Mutating a minibinder against a Sulfolobaceae cytidylate kinase

The target was cytidylate kinase from Sulfolobaceae: MIIVVSGPSGSGKTTIARSISAKYGFKFVSGGSIFREKANLKGVDILQFNKEAEKDFYIDKVIDKEILRQANEDNVVIESHIAGWILVNKSSVSIYLWAPLEERARRISKRDGITYQDALLSIIKREQSHYYRFWKYYGIDIQDTSLYDLVINTSKLTQEGVLQLIDIFLNLYQKR

The starting design was this 72-residue minibinder: MMEDIKEILKDFAKDSNGTFDDLEEELEKKKDGHADDGEEVEAFEKALHMVNYFKNQLSLSIFLEIQLELLR

This is the structural model for those sequences.
């Protein structure tokens, strides 16, 4: 079973994907972890590797190929902003988590110990770069959530409430 | 060039009556005027995608403020 959890920064996707992994005993795979591993192998720090990735879409392609390779294993939860698009023909269940931009900035501000304004600027800079690159090089509109099986606004629910909805969906999916 | 886009954003920031649709239209118009300059076209394409991504997430005034800060 291959579960995909996608969404923008601060949507709660990492926390939820880890909780699904722990509950079902599935392997956890993160686009962020793959990105850090590739930076390590190249011998560059994460900030420098981010700057390189903004200029060189080949880095995005390498990470996307690794996501595809990890999806050949059974019983895996794959978390990344765009994993639903990359795995559209392989995933068993695809989940998109989102929240309004202001809520996501508040979450990141508190988590990272930075001002709300700095969190907001960071999110906007990263997301607009990511949105443009995937449109330009893959023809993908990452705001289009129509391919996902389940789309949840996480701003109106607790983490436990989000997990309960997902659990119900997965149990119903397996009974069909 | 970035300078042209920066000036368009400044003009819209001064006029509280503008909309995201008006901004998109102006950016498209200016992009067409630079069709033979690949760097200018790419800069306008990026600006148009930023507008499209954020137009349902932010007010125009906050979007303009943030974009002008990022261009400083």
């Amino acid at each position: 079973m291959i579960i995909v959890v996608s969404g923008p920064s601060g949507s709660g996707k990492t926390t939820i994907a880890r909780s699904i992994s722990a509950k079902y005993g599935f392997k956890f795979v993160s686009g962020g972890s793959i990105f850090r591993e590739k930076a390590n192998l190249k011998g560059v720090d994460i900030l420098q590797f981010n700057k390189e990735a903004e200029k060189d879409f080949y880095i995005d392609k390498v990470i996307d190929k690794e996501i595809l390779r990890q999806a050949n294993e059974d019983n895996v939860v794959i978390e990344s902003h765009i994993a639903g698009w990359i795995l559209v023909n392989k995933s068993s269940v695809s989940i998109y988590l989102w929240a309004p931009l202001e809520e996501r900035a508040r979450r990141i501000s508190k988590r990272d110990g930075i001002t709300y304004q700095d969190a907001l600027l960071s999110i906007i800079k990263r997301e607009q770069s990511h949105y443009y690159r995937f449109w330009k090089y893959y023809g993908i509109d990452i705001q289009d959530t129509s391919l996902y099986d389940l789309v949840i606004n996480t701003s109106k629910l607790t983490q436990e409430g989000v997990l309960q909805l997902i659990d119900i969906f997965l149990n119903l999916y397996q009974k069909r | 060039m970035m300078e042209d886009i920066k000036e368009i954003l400044k003009d819209f920031a001064k006029d509280s009556n503008g909309t995201f649709d008006d901004l998109e239209e102006e950016l498209e118009k200016k992009k067409d005027g630079h069709a033979d300059d690949g760097e200018e076209v790419e800069a306008f394409e990026k600006a148009l995608h930023m507008v499209n991504y954020f137009k349902n997430q932010l007010s125009l005034s906050i979007f303009l403020e943030i974009q002008l800060e990022l261009l400083r």

All the structures and outcomes below are computed predictions, and none was measured in the lab.

The first step, H49S/E69I, was predicted to bind better than the start. In the binder's third helix, His49 had rested against the target's Tyr131, Tyr132 and Trp135, and the smaller serine kept only the tyrosines. In the fourth helix, Ile69 met the target's Leu121 as Glu69 had. A hydrophobic side chain plausibly suits that leucine better than a charged one, though either mutation could have supplied the gain. Both were kept.

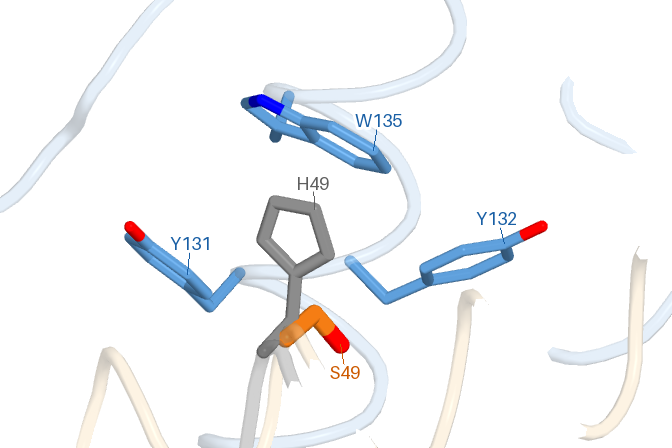
H49S beside the target's Tyr131, Tyr132 and Trp135, with the old side chain in gray, the new one in orange and target residues in blue. Only one of the repeated predictions is pictured each time, with dashes for its possible hydrogen bonds; the text follows the consensus of the predictions, so the two can differ.

With M50Q/L58F added, the binder was predicted to bind worse. Gln50 lay against the target's Gln128, as the methionine had. In the loop between the third and fourth helices, Phe58 kept the target's Leu101 and also reached Ile124. However, the binder's Gln57 lost its hydrogen bond to the target's Arg104, and the binder's Ile66 left the target's Leu120. The bulkier ring may have displaced its neighbors. Neither mutation was retained.

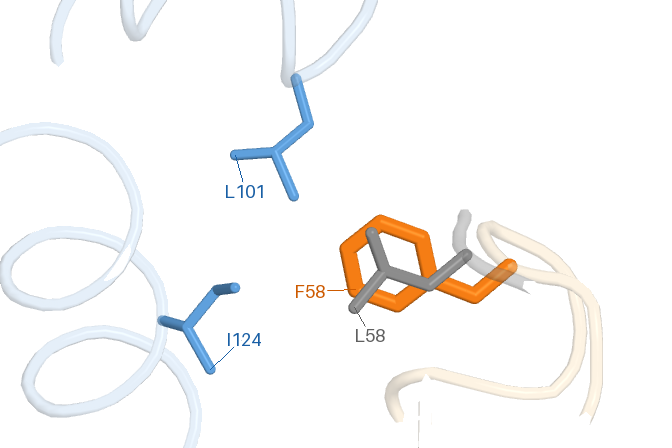
L58F with the target's Leu101 and Ile124.

K46F, in the third helix, was predicted to bind worse than the best design so far. Lys46 had touched just Tyr132 on the target, while phenylalanine also covered Gln128 and Ser129. The wider contact did not explain the result, and the lysine stayed.

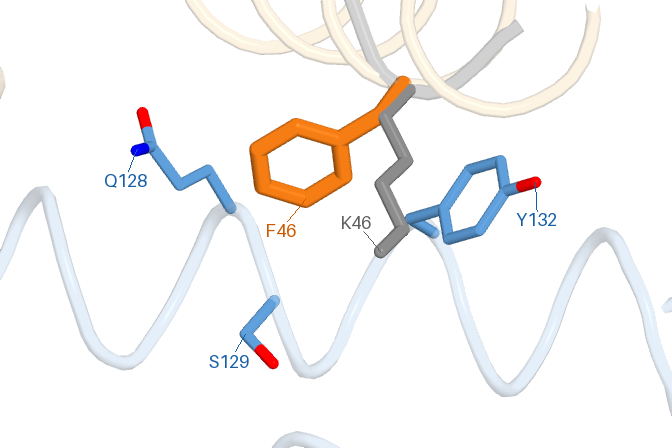
K46F with the target's Gln128, Ser129 and Tyr132.

Next came M50T, which was predicted to bind better and was carried forward. Old and new side chains both sat against the target's Gln128, so the partner was unchanged. One inference is that a short residue fits here more comfortably than a long, flexible methionine or glutamine.

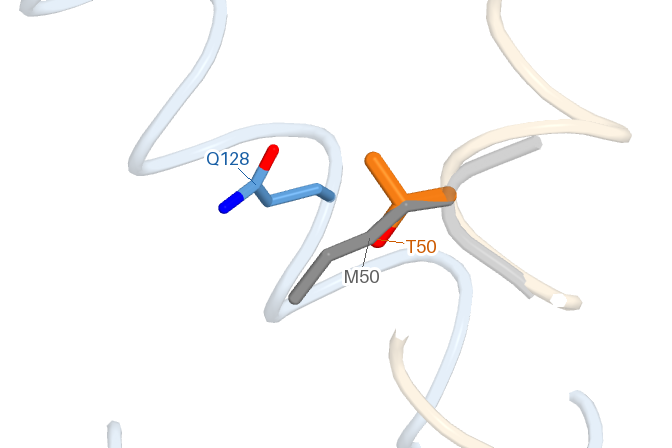
M50T next to the target's Gln128.

For L58M/L70Q, the prediction was worse binding. Met58 in the binder's loop traded the target's Leu101 for Ile124. In the fourth helix, Leu70 had leaned on the target's Leu121 and Lys125, and glutamine gave up both for a hydrogen bond to Gln128. That bond may have been poor compensation for the lost nonpolar contacts. Both leucines remained.

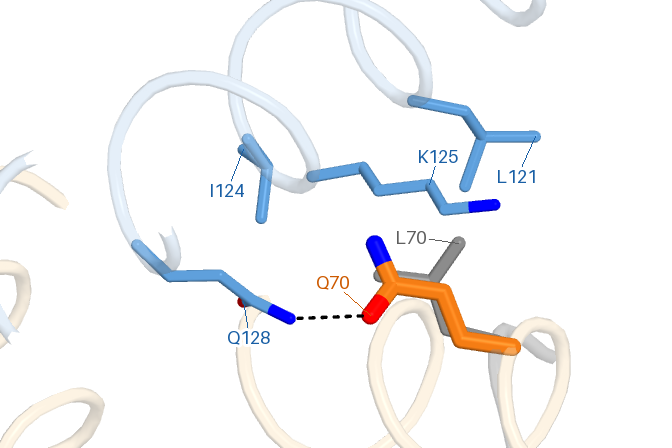
L70Q among the target's Leu121, Ile124, Lys125 and Gln128.

K46V/N52G, both in the third helix, was predicted to bind worse and was dropped. Val46 still touched the target's Tyr132. Gly52 lost the asparagine's hydrogen bond to the target's Tyr131 and only grazed Gln143, while the binder's Gln57 gained contact with the target's Leu101. Glycine tends to destabilize helices, which may have contributed, but the valine could also have been responsible.

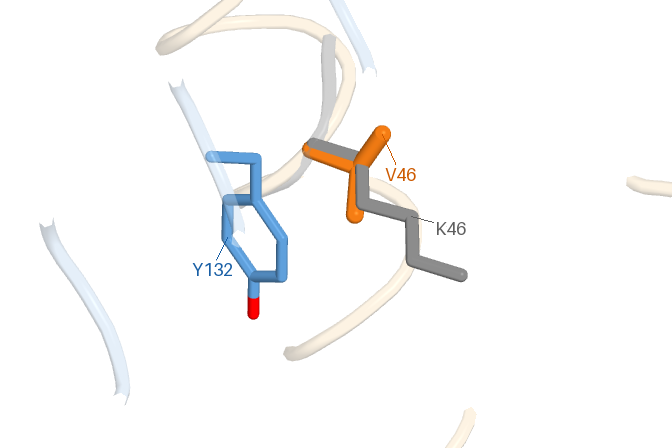
K46V beside the target's Tyr132.

The step A13L/K46F was predicted to bind better, and both mutations joined the best design so far. Position 13, in the first helix, had no lasting contact with the target as either residue. Phe46 again extended from the target's Tyr132 to Gln128 and Ser129, just as when it had fared worse alone. This time it had both Leu13 and Thr50 for company. Leucine might have steadied the fold, or threonine might have accommodated the ring, but the contacts could not settle it.

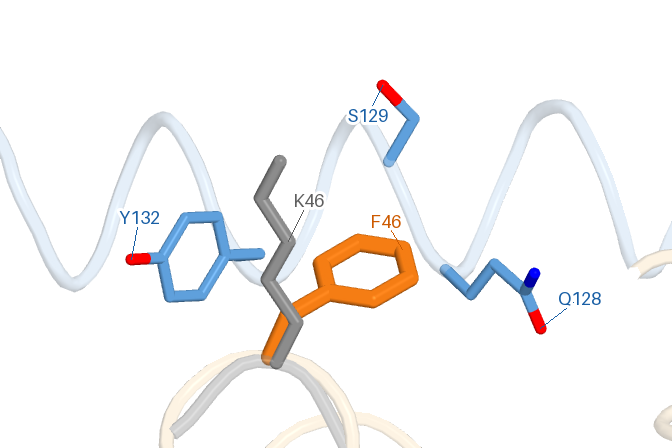
K46F against the target's Gln128, Ser129 and Tyr132.

Y53M/I69L led to a design predicted to bind worse. Tyr53, in the third helix, had nestled against the target's Glu127, Tyr131 and Gln143, hydrogen bonding to Glu127 and, through the backbone, to Gln143. Methionine kept the backbone bond and touched Glu127, Gln128 and Tyr131, but had no hydroxyl to offer the glutamate. Leu69 stayed on the target's Leu121. Elsewhere, the binder's Glu45 gained a hydrogen bond to the target's Tyr132, and the binder's Phe54 left the target's Gln128. Losing the tyrosine seemed the likelier cause, and the pair was discarded.

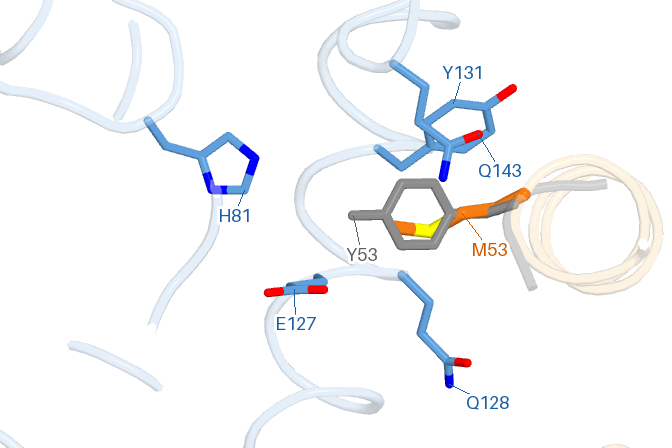
Y53M with the target's His81, Glu127, Gln128, Tyr131 and Gln143.

G38P was predicted to bind about the same. Neither residue at this third-helix position held a contact with the target, so the more rigid proline apparently had little effect on the interface. Glycine stayed.

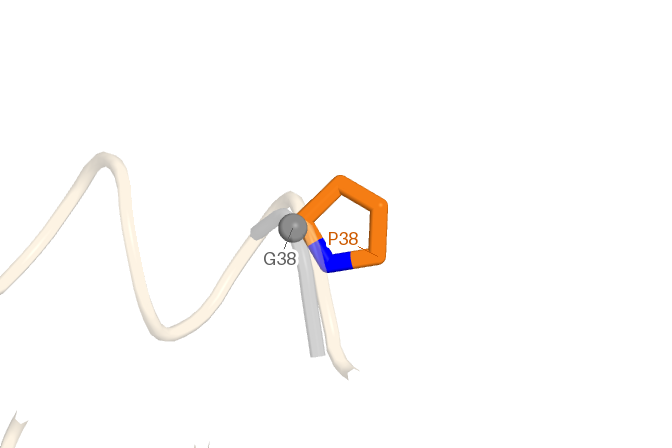
G38P, with no target residue near enough to be drawn.

E45N left predicted binding essentially unchanged and was not adopted. In the third helix, Glu45 had formed a salt bridge with the target's Lys136. The neutral asparagine lay against the target's Tyr132 instead, and the binder's Glu42 also settled against that ring and hydrogen bonded to the tyrosine. Either the salt bridge was worth little or the new contacts made up for it.

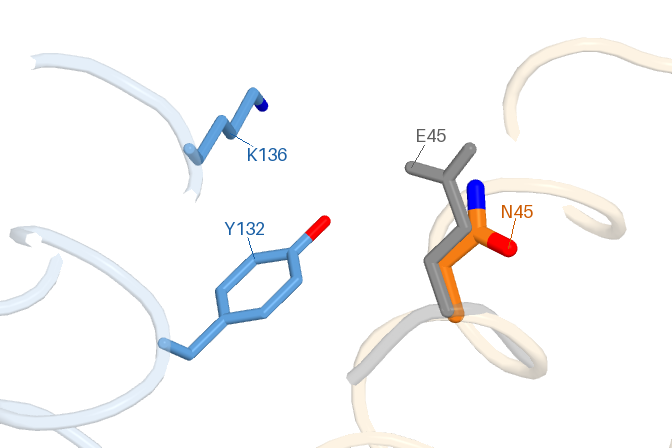
E45N near the target's Tyr132 and Lys136.

E45G/F46A was predicted to bind far worse. Gly45 lost the salt bridge to the target's Lys136 and merely brushed Tyr132. Ala46 kept Tyr132 but no longer reached Gln128 or Ser129, and a new contact between the binder's Glu42 and Tyr132 did not rescue the design. Since E45N had tolerated losing the salt bridge, the missing ring, a glycine within the helix, or both were more probable causes. The step was rejected.

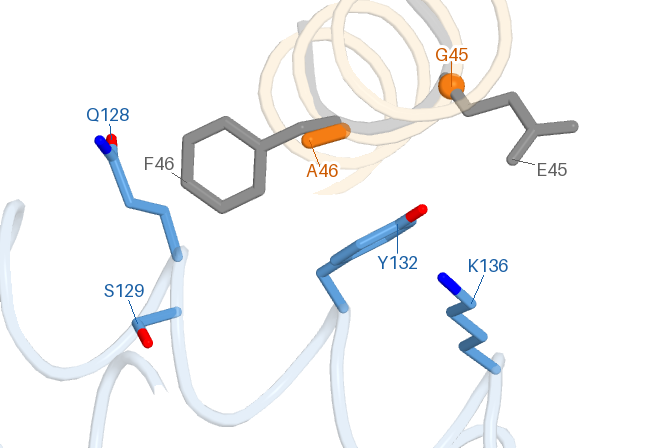
F46A and E45G with the target's Gln128, Ser129, Tyr132 and Lys136.

With E40L/N52K, both in the third helix, predicted binding stayed about level. Position 40 had no persistent target contact before or after. Lys52 gave up the hydrogen bond to the target's Tyr131 and only skimmed Tyr131 and Gln143. That suggested the bond was dispensable, and that its loss alone may not explain K46V/N52G. Neither mutation was kept.

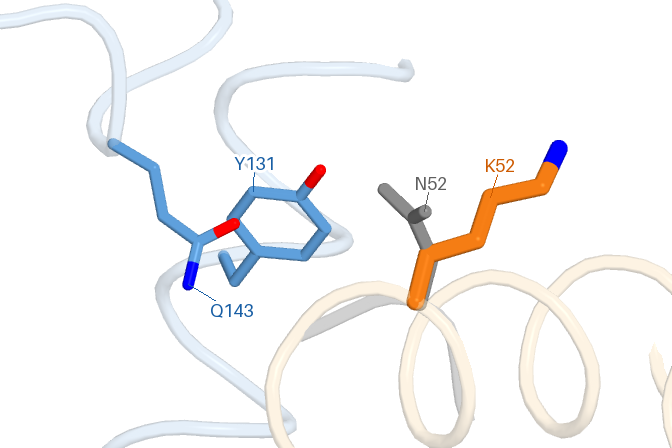
N52K near the target's Tyr131 and Gln143.

I8V/G18A was predicted to bind much like the best design so far and was set aside. Position 8 in the first helix and position 18 in a loop made no sustained contact with the target in either form, consistent with these small changes mattering little.

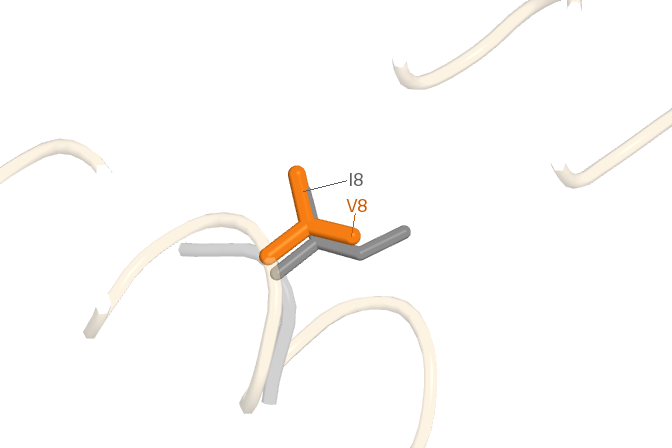
I8V, with no target residue close enough to show.

The binder carrying E42V/Q57L was predicted to bind worse. In the third helix, Glu42 had only faint contact with the target's Tyr132 and Tyr137, and valine retained a faint one with Tyr132. In the loop, Gln57 had rested on the target's Leu101 and hydrogen bonded to Arg104. Leucine cannot make that side-chain bond, and it only grazed Leu101, Glu102 and Gln143. The loop may therefore need a polar group here, though the valine's share was unknown. Both mutations were dropped.

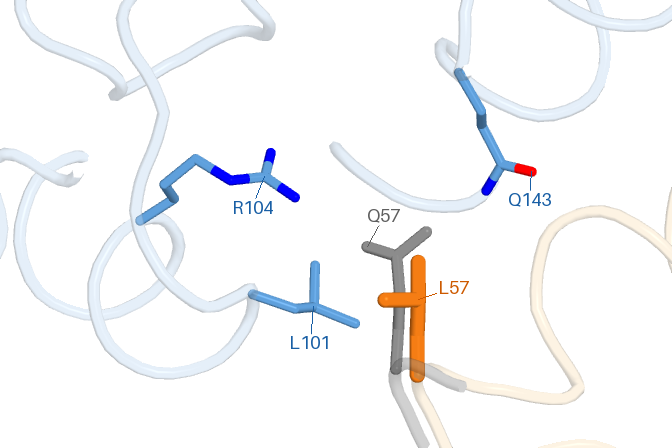
Q57L with the target's Leu101, Arg104 and Gln143.

Worse binding was predicted for E45K/F54Y, both in the third helix. Lys45 touched the target's Tyr132 but replaced the salt bridge to Lys136 with a like charge, while the binder's Glu42 gained a hydrogen bond to Tyr132. Tyr54 kept the phenylalanine's contacts with the target's Leu101 and Ile124, lost Gln128, and hydrogen bonded to the Ile124 backbone. Charge repulsion or a hydroxyl in a greasy patch could each have been costly, and neither mutation was carried forward.

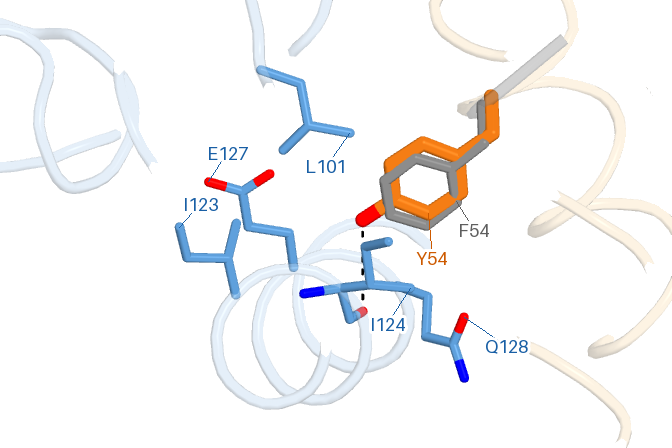
F54Y among the target's Leu101, Ile123, Ile124, Glu127 and Gln128.

F46Y/I66N was predicted to bind better, and both mutations were kept. Tyr46 covered the target's Gln128, Ser129 and Tyr132 as phenylalanine had, adding hydrogen bonds to Gln128 and the Ser129 backbone. In the fourth helix, Asn66 lost isoleucine's contact with the target's Leu120, kept Leu121 and Ile124, and hydrogen bonded to Gln117. The binder's Leu58 also reached the target's Ile124, while the salt bridge from Glu45 to Lys136 disappeared. Both new residues found polar partners while preserving most of the packing, so either could account for the gain.

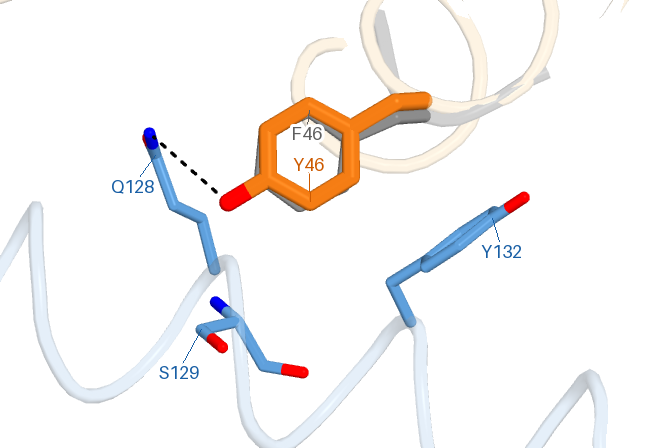
F46Y with the target's Gln128, Ser129 and Tyr132.

That step produced the best design overall, carrying A13L/K46Y/H49S/M50T/I66N/E69I. It was predicted to bind far better than the start, with a confidently modelled interface.

Its sequence was: MMEDIKEILKDFLKDSNGTFDDLEEELEKKKDGHADDGEEVEAFEYALSTVNYFKNQLSLSIFLENQLILLR

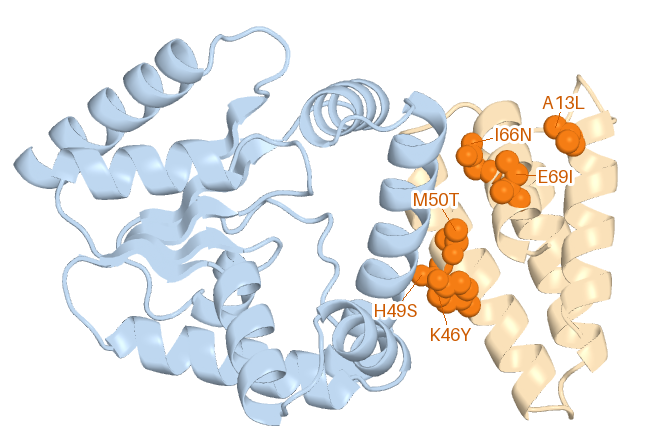
The whole final complex, with the target in pale blue, the binder in pale orange and side chains that differ from the start as orange spheres.

For this target, the predictions favored a binder whose third and fourth helices and connecting loop cover a hydrophobic patch and the polar residues around it. The target's Leu101, Leu121 and Ile124 were served by the binder's Phe54, Leu58, Ile69 and Leu70. Tyrosines at binder positions 46 and 53 combined packing with hydrogen bonds, the former at the target's Gln128 and Ser129 and the latter at Glu127. Short side chains were favored between them, with Ser49 against the target's Tyr131 and Tyr132, and Thr50 against Gln128. The polar residues of the best design included Gln57 by the target's Leu101, Asn66 bonded to Gln117, Gln67 bonded to Gln128 and Glu42 paired with Lys136. Of the mutations kept, only M50T improved the prediction on its own.

The predictions argued against stripping positions 45 and 46 down to glycine and alanine, which brought the largest drop. They also disfavored glycine at 52, lysine at 45, removing Tyr53 or Gln57, replacing Leu58, and adding polar groups at 54 or 70, though each of these came paired with another mutation. The Asn52 hydrogen bond and the Glu45 salt bridge appeared replaceable, and extra contacts alone did not guarantee better predicted binding.